Side-chain substitutions in a minibinder for a LuxR family regulator

The starting design was a 91-residue minibinder with three helices, set against a LuxR family transcriptional regulator from Actinomycetes. All structures and binding effects described here were predicted by computation, and none was measured.

Target sequence: MSTPVLIVDDHRTFVDLMKMGIDAQDDLHCAGVAHSLREATRIAAAVPYEAAIVDLSLPDGTGAEVVAVLREAAPDARLVVLTAHPRSDVARRASAAGAHAVLPKNGRLADVLKAVRARGVAPVAPSAGETLTPREREVLSLLADGQDAQAIATLLGLSLHTVRDHVKGLLAGLGAKTQLEAVVLAARAGIVLLEPR

Starting binder sequence: DDDDNDDSPDDSPDVKLAKRLARRLHRRARRAPPTEASLRAVMRAYFRAFRRLLRRGDPDALLLFIDYGIVIFYLLERRLERHAAREAANQ

Co-folded model of the target and the binder:
């Protein structure tokens, strides 16, 4: 029997991709989507669910408020909170409110699905990128903000050649072969934060 | 560097395909004008690639492709936001 999962997040592209990942699983399906606390309250009353994936930042409330609403409607549901700041006070309050797990938003989807299935989740390992120079970290942050090498050169007052050298160094430091892979690995490790609007 | 191969010798054929499709989509997204139409076009290409991977049945490749997709669309959306901000400042 397929487990009905709710998704509560105001970043519509992220929701679309998450829904695709959930619906591709034989044992899971997305039973509903809400983009706000108000929508989550309505859908929790209307749709049965056994798990939910909940963003901490919503336009009309907090993830802790959503957790409370969803827990009231389904006392046994597995509530997985996603956050850019999993070690923050807000994340701790979500856990205290009854979240089953609090995970980084830009971590591995596989880890989110393990939490939805009530399986163990590997801790986020912050050691990736410890060997990066301060300049390499700065360049990486700008790549994660969607800047290209030419824009980075302008912003930092460096030559394009120097920026490309820094990119080569940060790729080596992360064990990445491409800039895309570097941003993916950095986001997974919590070195950079991909903040949705 | 967006032409570089990020395959590992241990990657399955489907994981290699997923990485290759993600690199192609990323290049397309980077080269596209920063418009809503470009976002929709890249999303359509992403859905086609996703369906191809789904039919192949490797769950690791599929989940990896989604992880890459999240980053690709975040980066494209950031470009759109910066472009809109520049347009507003130039009014």
């Amino acid at each position: 029997m397929s487990t009905p999962v709710l998704i509560v997040d105001d970043h519509r592209t992220f929701v679309d991709l998450m829904k695709m990942g959930i619906d591709a699983q034989d044992d899971l399906h997305c039973a509903g989507v809400a983009h706000s606390l108000r929508e989550a309250t309505r859908i929790a009353a209307a749709v049965p669910y056994e798990a939910a994936i909940v963003d901490l930042s919503l336009p009309d409330g907090t993830g802790a408020e959503v957790v409370a609403v969803l827990r009231e409607a389904a006392p046994d549901a597995r509530l997985v909170v996603l956050t850019a700041h999993p070690r923050s006070d807000v994340a701790r309050r979500a856990s205290a409110a009854g979240a089953h797990a609090v995970l980084p938003k830009n971590g591995r989807l596989a880890d989110v699905l393990k939490a939805v299935r009530a399986r163990g989740v590997a801790p986020v390992a912050p050691s990736a990128g410890e060997t990066l120079t301060p300049r390499e970290r700065e360049v990486l942050s700008l790549l994660a903000d969607g800047q290209d090498a030419q824009a980075i050169a302008t912003l930092l007052g460096l030559s394009l050649h120097t920026v490309r050298d820094h990119v080569k160094g940060l790729l080596a430091g992360l064990g990445a072969k491409t800039q895309l892979e570097a941003v993916v690995l950095a986001a997974r490790a919590g070195i950079v934060l991909l903040e949705p609007r | 560097d967006d032409d570089d191969n990020d395959d590992s010798p241990d990657d399955s054929p489907d994981v290699k395909l997923a990485k290759r499709l993600a690199r192609r989509l990323h290049r397309r997204a980077r080269r596209a004008p920063p418009t809503e139409a470009s976002l929709r076009a890249v999303m359509r290409a992403y859905f086609r690639a996703f369906r191809r991977l789904l039919r192949r049945g490797d769950p690791d490749a599929l989940l990896l492709f989604i992880d890459y997709g999240i980053v690709i669309f975040y980066l494209l959306e950031r470009r759109l936001e910066r472009h809109a901000a520049r347009e507003a400042a130039n009014q």

The binder's third helix formed most of the interface. Its nonpolar side chains covered one target patch around Leu17 and Leu109 and another around Leu180 and Val184, while its charged residues paired with target Arg188 and Asp145. The second helix rested on target Met20, and the acidic N-terminal loop lay beside target Lys177. Each variant was compared with the parent sequence, meaning the best design up to that point.

1. Under D6A/A22K/R78K, predicted affinity for the target went down sharply. The variant could not be placed reliably. In the parent, Asp6 lay against target Lys177 and Thr178, Ala22 grazed target Leu180, and Arg78 formed a salt bridge with target Asp145. Lysine keeps arginine's charge but offers fewer hydrogen bonds, which may have mattered, although no substitution could be blamed individually.

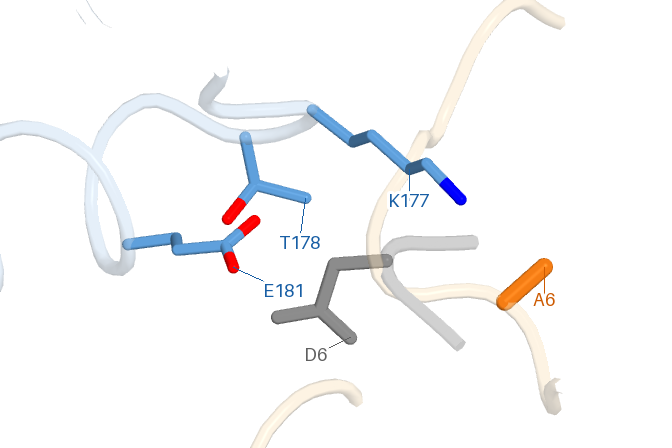
D6A is overlaid on the parent's pose near target Lys177, Thr178 and Glu181, with the old side chain gray, the new one orange and target residues blue. Dashes in these pictures mark polar contacts in a single prediction; the text counts only contacts that most of the models share.

2. Predicted affinity after D6W/Y74N/E77L was greatly reduced, and no dependable complex emerged. Binder Tyr74 had covered target Leu194 and Glu195, and binder Glu77 had hydrogen-bonded to target His11 and Thr13. Asparagine offers much less packing surface and a leucine side chain cannot hydrogen-bond, so either could have contributed, as could the bulky tryptophan in the loop.

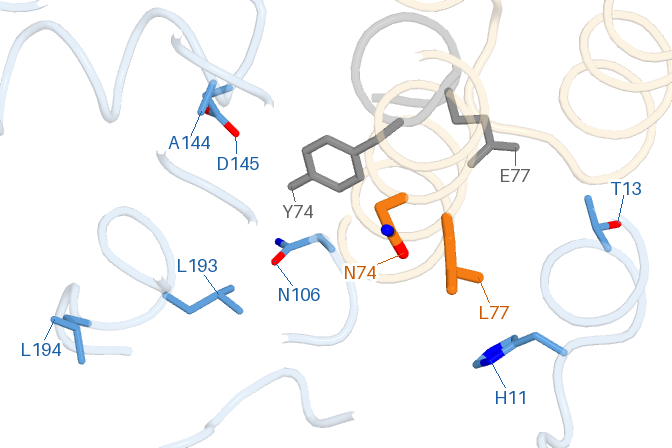
Y74N and E77L are shown with target residues including His11, Thr13, Asp145 and Leu194.

3. For S8D/F65S/L75Q, the computed result was a large loss of binding relative to the parent sequence. Position 8 still only brushed target Lys177. Gln75 traded leucine's contact with target Ala144 for one with Gly146 and a hydrogen bond to the Leu143 backbone, while binder Asp6 left target Thr178. These changes hardly explained the loss. Phe65 had no stable target contact, so serine there may have weakened the binder's own fold.

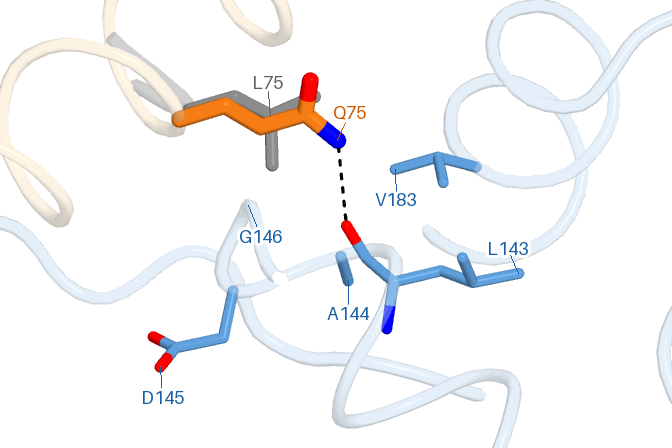
L75Q is shown beside target Leu143, Ala144, Asp145, Gly146 and Val183.

4. With N5Y/F73Y, the binder's modelled affinity fell steeply, and its placement became uncertain. Asn5 had been peripheral, whereas Phe73 had packed against target Thr13 and Leu17. An added hydroxyl might be hard to accommodate there, but its effect was not separated from that of the loop substitution.

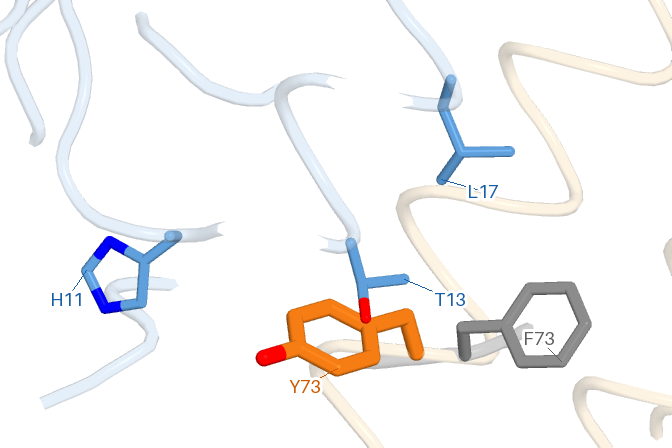
F73Y is shown with target His11, Thr13 and Leu17.

5. Per the model, D6Q/V71Y probably did not alter affinity, and the parent sequence was kept. Gln6 preserved the loop's packing without placing a negative charge near target Glu181. Tyr71 stayed on target Leu180, Val183 and Leu194, left Val184, and hydrogen-bonded to the Ala144 backbone. Losses elsewhere, including the backbone bond from binder Asp7 to target Lys177, may have offset any gain.

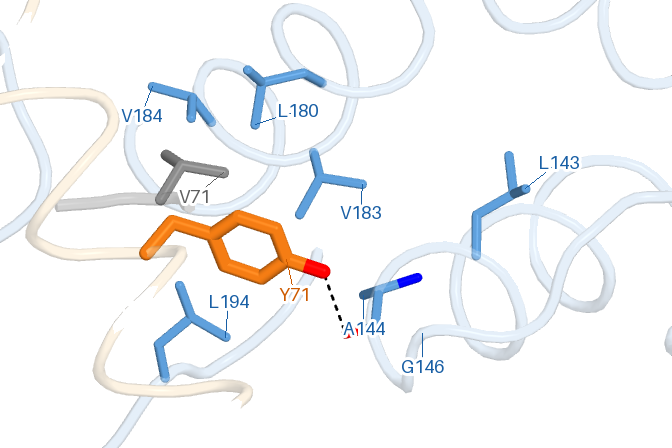
V71Y is shown among target residues including Ala144, Leu180, Val183 and Leu194.

6. Under Y68I/E77L, expected affinity dropped greatly, leaving no trustworthy bound arrangement. The variant lacked both the Tyr68 ring that had covered target Leu180 and Val184 and the Glu77 carboxylate that had engaged target His11 and Thr13. Sharing E77L with variant 2, it suggested a need for those hydrogen bonds without proving it.

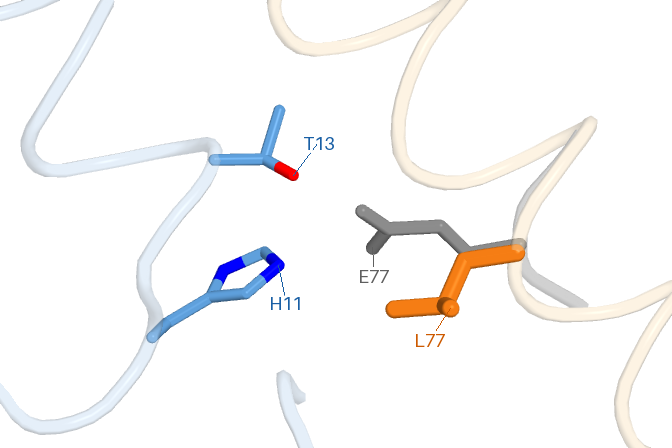
E77L is overlaid on the parent's pose beside target His11 and Thr13.

7. Computed affinity after A22L/L64G/F73Q was much reduced, and the binding geometry was unresolved. Glutamine put a polar amide where Phe73 had met target Thr13 and Leu17. Leu64 had made no lasting target contact, but glycine tends to destabilize helices, so both packing and folding may have suffered.

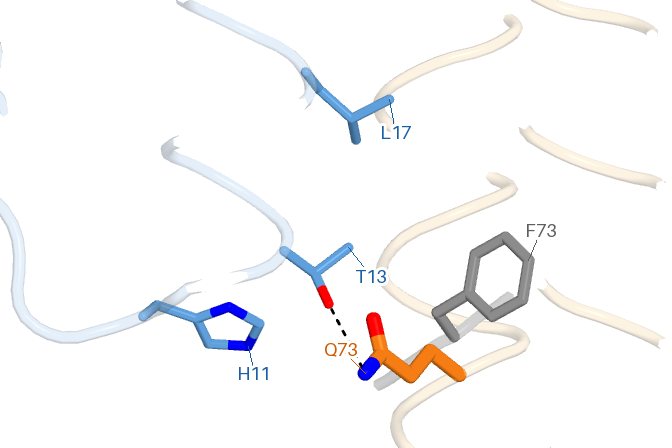
F73Q is shown with target His11, Thr13 and Leu17.

8. For D67E/L75Q/R82Q, the predicted result was a gain in binding, and this variant became the parent sequence. Glu67 kept aspartate's salt bridge to target Arg188 and its hydrogen bond to the target Leu109 backbone, and the longer side chain also packed against that leucine. Gln75 hydrogen-bonded to the backbone of target Leu143 and Ala144, which a leucine side chain cannot do. Gln82 gave up arginine's bonds to target Asp145 and Gly146, while binder Tyr74 gained a hydrogen bond to that aspartate. The added contacts plausibly outweighed those lost.

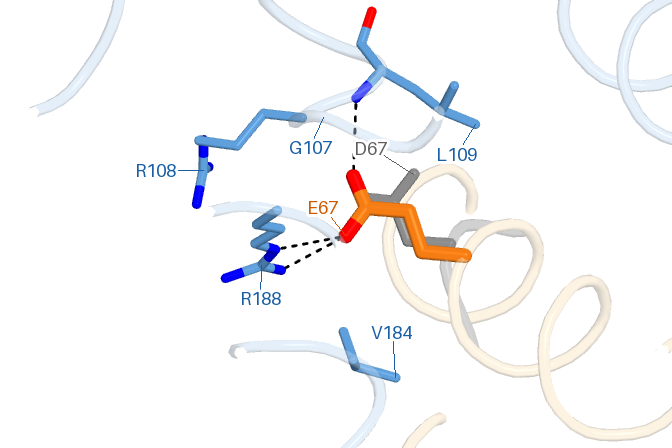
D67E is shown with target Gly107, Arg108, Leu109, Val184 and Arg188.

9. With D7E/E81Y, modelled affinity stayed about where it was, and neither substitution was retained. Glu7 kept the backbone hydrogen bond to target Lys177, and position 81 had no persistent target contact before or after. Neither side-chain change appeared to matter to the interface.

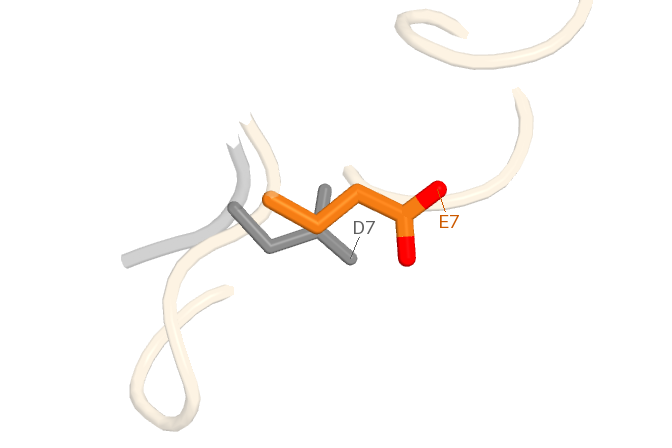
D7E is shown with no target residue near enough to be drawn.

10. Per the model, P34L/L62I probably left affinity unaltered, so the parent sequence stood. Loop position 34 remained out of steady contact, and Ile62 skimmed target Ala24 just as leucine had. Binder Gln75 lost its bond to target Ala144, while binder Ile66 and Arg78 gained some packing, with little apparent net effect.

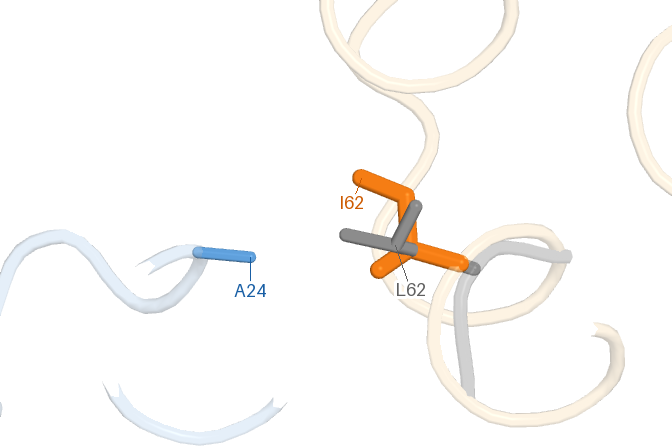
L62I is shown near target Ala24.

11. Under F47K/Y74F, predicted affinity held steady, and the variant was not carried forward. Lys47 lay against target Met20 as phenylalanine had, presumably through its hydrocarbon stem. Phe74 stayed on target Leu194 and Glu195 but lost tyrosine's hydrogen bonds to target Asp145 and the Glu195 backbone. The ring therefore seemed more important than its hydroxyl.

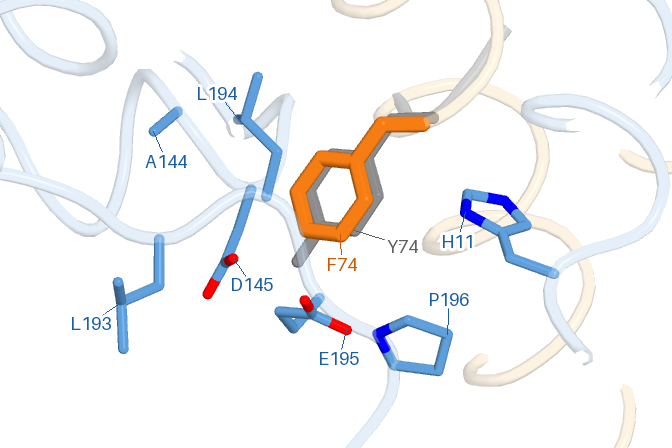
Y74F is shown with target residues including Asp145, Leu194 and Glu195.

12. Expected affinity after D2N/F47W was essentially unchanged, and the parent sequence remained. Asn2 lost a glancing contact with target Gln179 and Leu180, while Trp47 maintained the packing against target Met20. Position 47 appeared to accept quite different side chains that could reach this methionine.

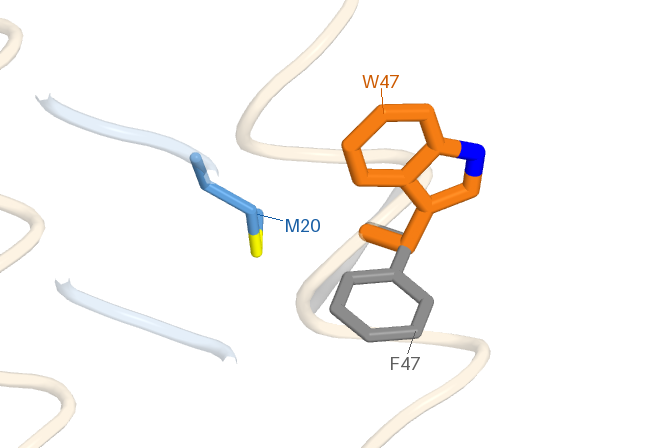
F47W is shown against target Met20.

13. For F50S/I70W/V71F, the computed result was a large loss of binding, with no credible docked structure. Serine removed the Phe50 ring from target Met20, and tryptophan added bulk where Ile70 had fitted against target Phe14 and Leu17. Because position 71 had accepted tyrosine in variant 5, lost packing at 50 or crowding at 70 seemed the likelier cause.

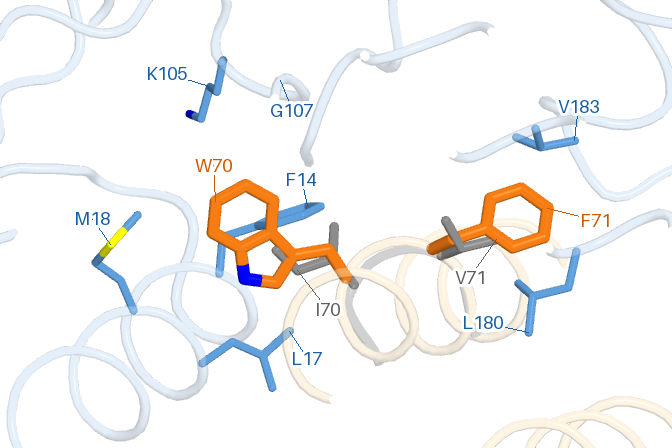
I70W and V71F are shown with target residues including Phe14, Leu17, Leu180 and Val183.

14. With K19G/E77F, predicted affinity fell sharply, and the binder found no well-defined position. Phenylalanine could not reproduce the hydrogen bonds from Glu77 to target His11 and Thr13, consistent with variants 2 and 6. Lys19 had scarcely reached target Glu181, although glycine there may also have loosened the first helix.

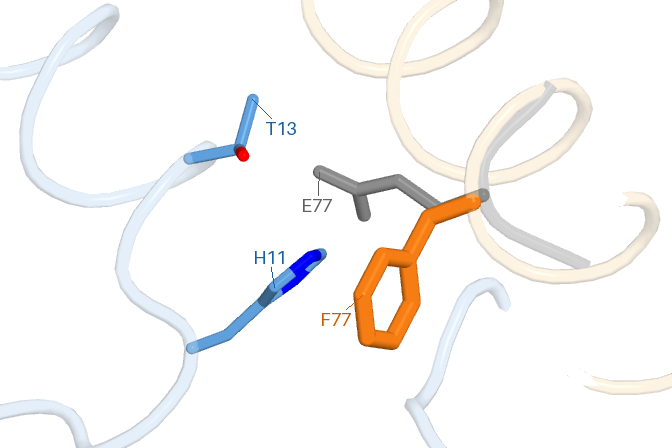
E77F is overlaid on the parent's pose beside target His11 and Thr13.

15. Per the model, L63Y/Y74W/Q75T probably lowered affinity greatly. The new contacts could not be assigned reliably. Leu63 had nestled against target Leu109, Ala110 and Leu113, and Tyr74 against target Leu194, so larger residues may have crowded either site. Threonine may also have been too short to reach the target backbone as Gln75 did.

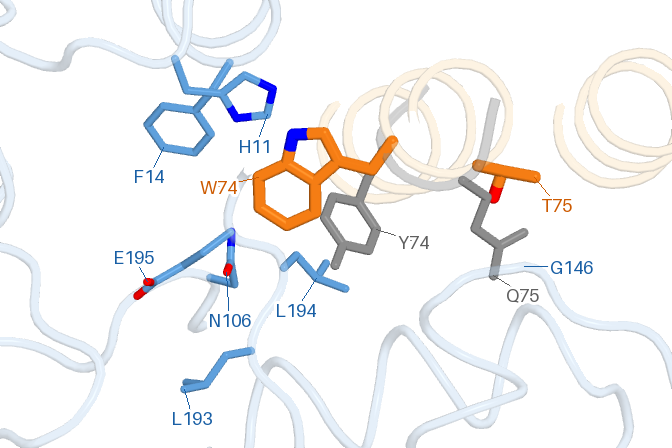
Y74W and Q75T are overlaid on the parent's pose near target residues including Gly146, Leu194 and Glu195.

16. Under F47R/Q82R, predicted affinity went up, and the variant became the new parent sequence. Arg47 kept the contact with target Met20. The restored Arg82 formed a salt bridge with target Asp145, hydrogen-bonded to the backbone of target Asp145 and Gly146, and lay against target Gln147, which glutamine had only grazed. This network was the likelier source of the gain, although the substitutions were not tested separately. Binder Tyr74 lost its bond to target Asp145, and binder Gln75 its contacts with target Ala144.

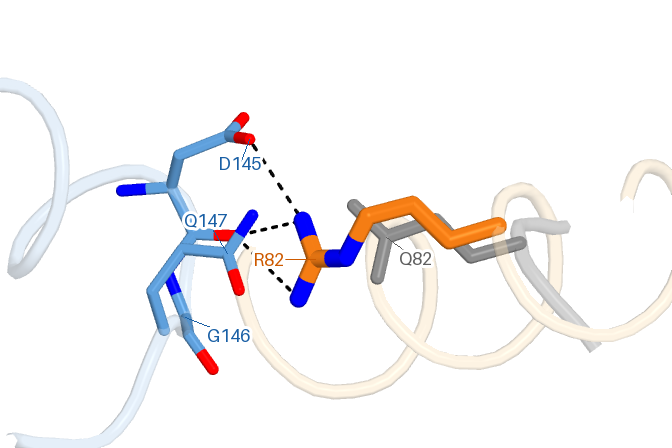
Q82R is shown with target Asp145, Gly146 and Gln147.

17. Modelled affinity after D10G/Y46F was about the same, and neither substitution was kept. Position 10 made no regular target contact in either form. Phe46 covered target Leu17 and Met20 as tyrosine had, suggesting that the hydroxyl added little on this nonpolar surface.

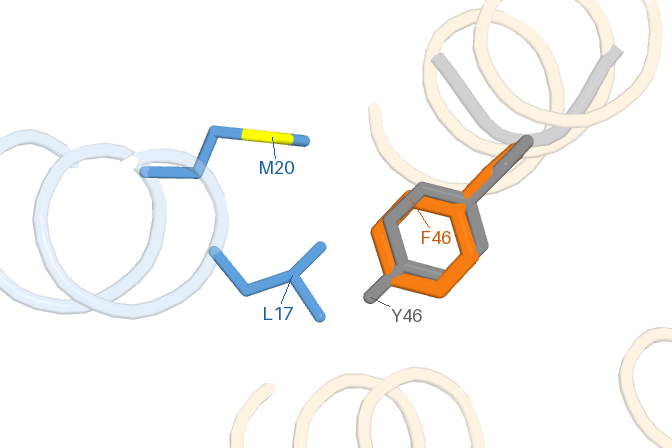
Y46F is shown against target Leu17 and Met20.

18. For I66S/I72L/R78Y, the predicted result was a large loss of binding relative to the parent sequence. Ile66 had filled the space by target Leu17, Gly21 and Leu109, which serine hardly reached. Leu72 lost isoleucine's contact with target Leu180, and Tyr78 could not keep the salt bridge to target Asp145. The binder shifted on the target, plausibly because several supports along its third helix weakened together.

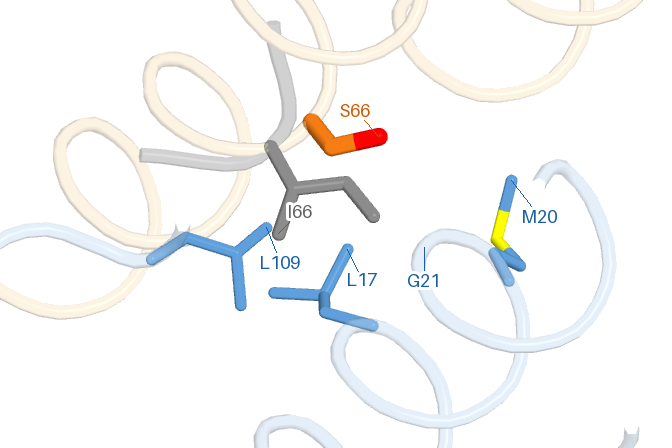
I66S is shown with target Leu17, Met20, Gly21 and Leu109.

The best design overall was variant 16, which differed from the start by F47R/D67E/L75Q and was predicted to bind far better, in a confidently modelled complex.

Final binder sequence: DDDDNDDSPDDSPDVKLAKRLARRLHRRARRAPPTEASLRAVMRAYRRAFRRLLRRGDPDALLLFIEYGIVIFYQLERRLERHAAREAANQ

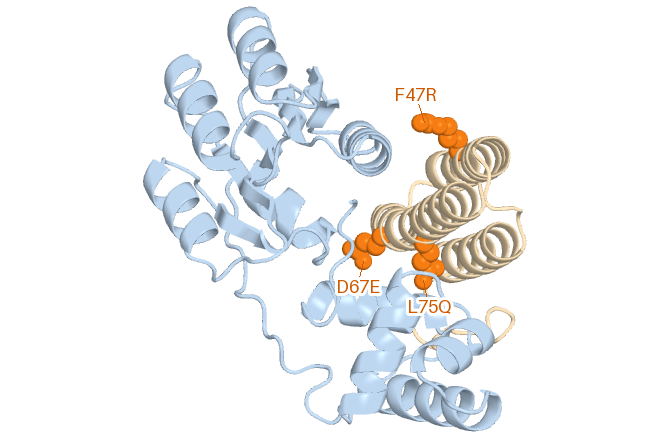
The whole final complex is shown with the target pale blue, the binder pale orange and the side chains that differ from the start as orange spheres.

The predictions favored a binder whose third helix combined closely fitted nonpolar packing with polar anchors. Binder Leu63, Ile66, Ile70 and Phe73 covered the target patch around Leu17 and Leu109, supported by aromatic rings at 46 and 50. Binder Tyr68, Val71 and Ile72 covered target Leu180, and a tyrosine or phenylalanine at 74 met target Leu194. The favored anchors were Glu67 for target Arg188, Gln75 for the target Leu143 backbone, Glu77 for target His11 and Thr13, and Arg78 and Arg82 for target Asp145.

Binder position 47 accepted varied long or aromatic side chains, and 71 accepted tyrosine. Since substitutions always came in groups, individual preferences remained inferences. With that limit, the predictions argued against nonpolar replacements for Glu77, added polarity at 73, serine at 50 or 66, extra bulk at 63, 70 or 74, and glycine within the helices.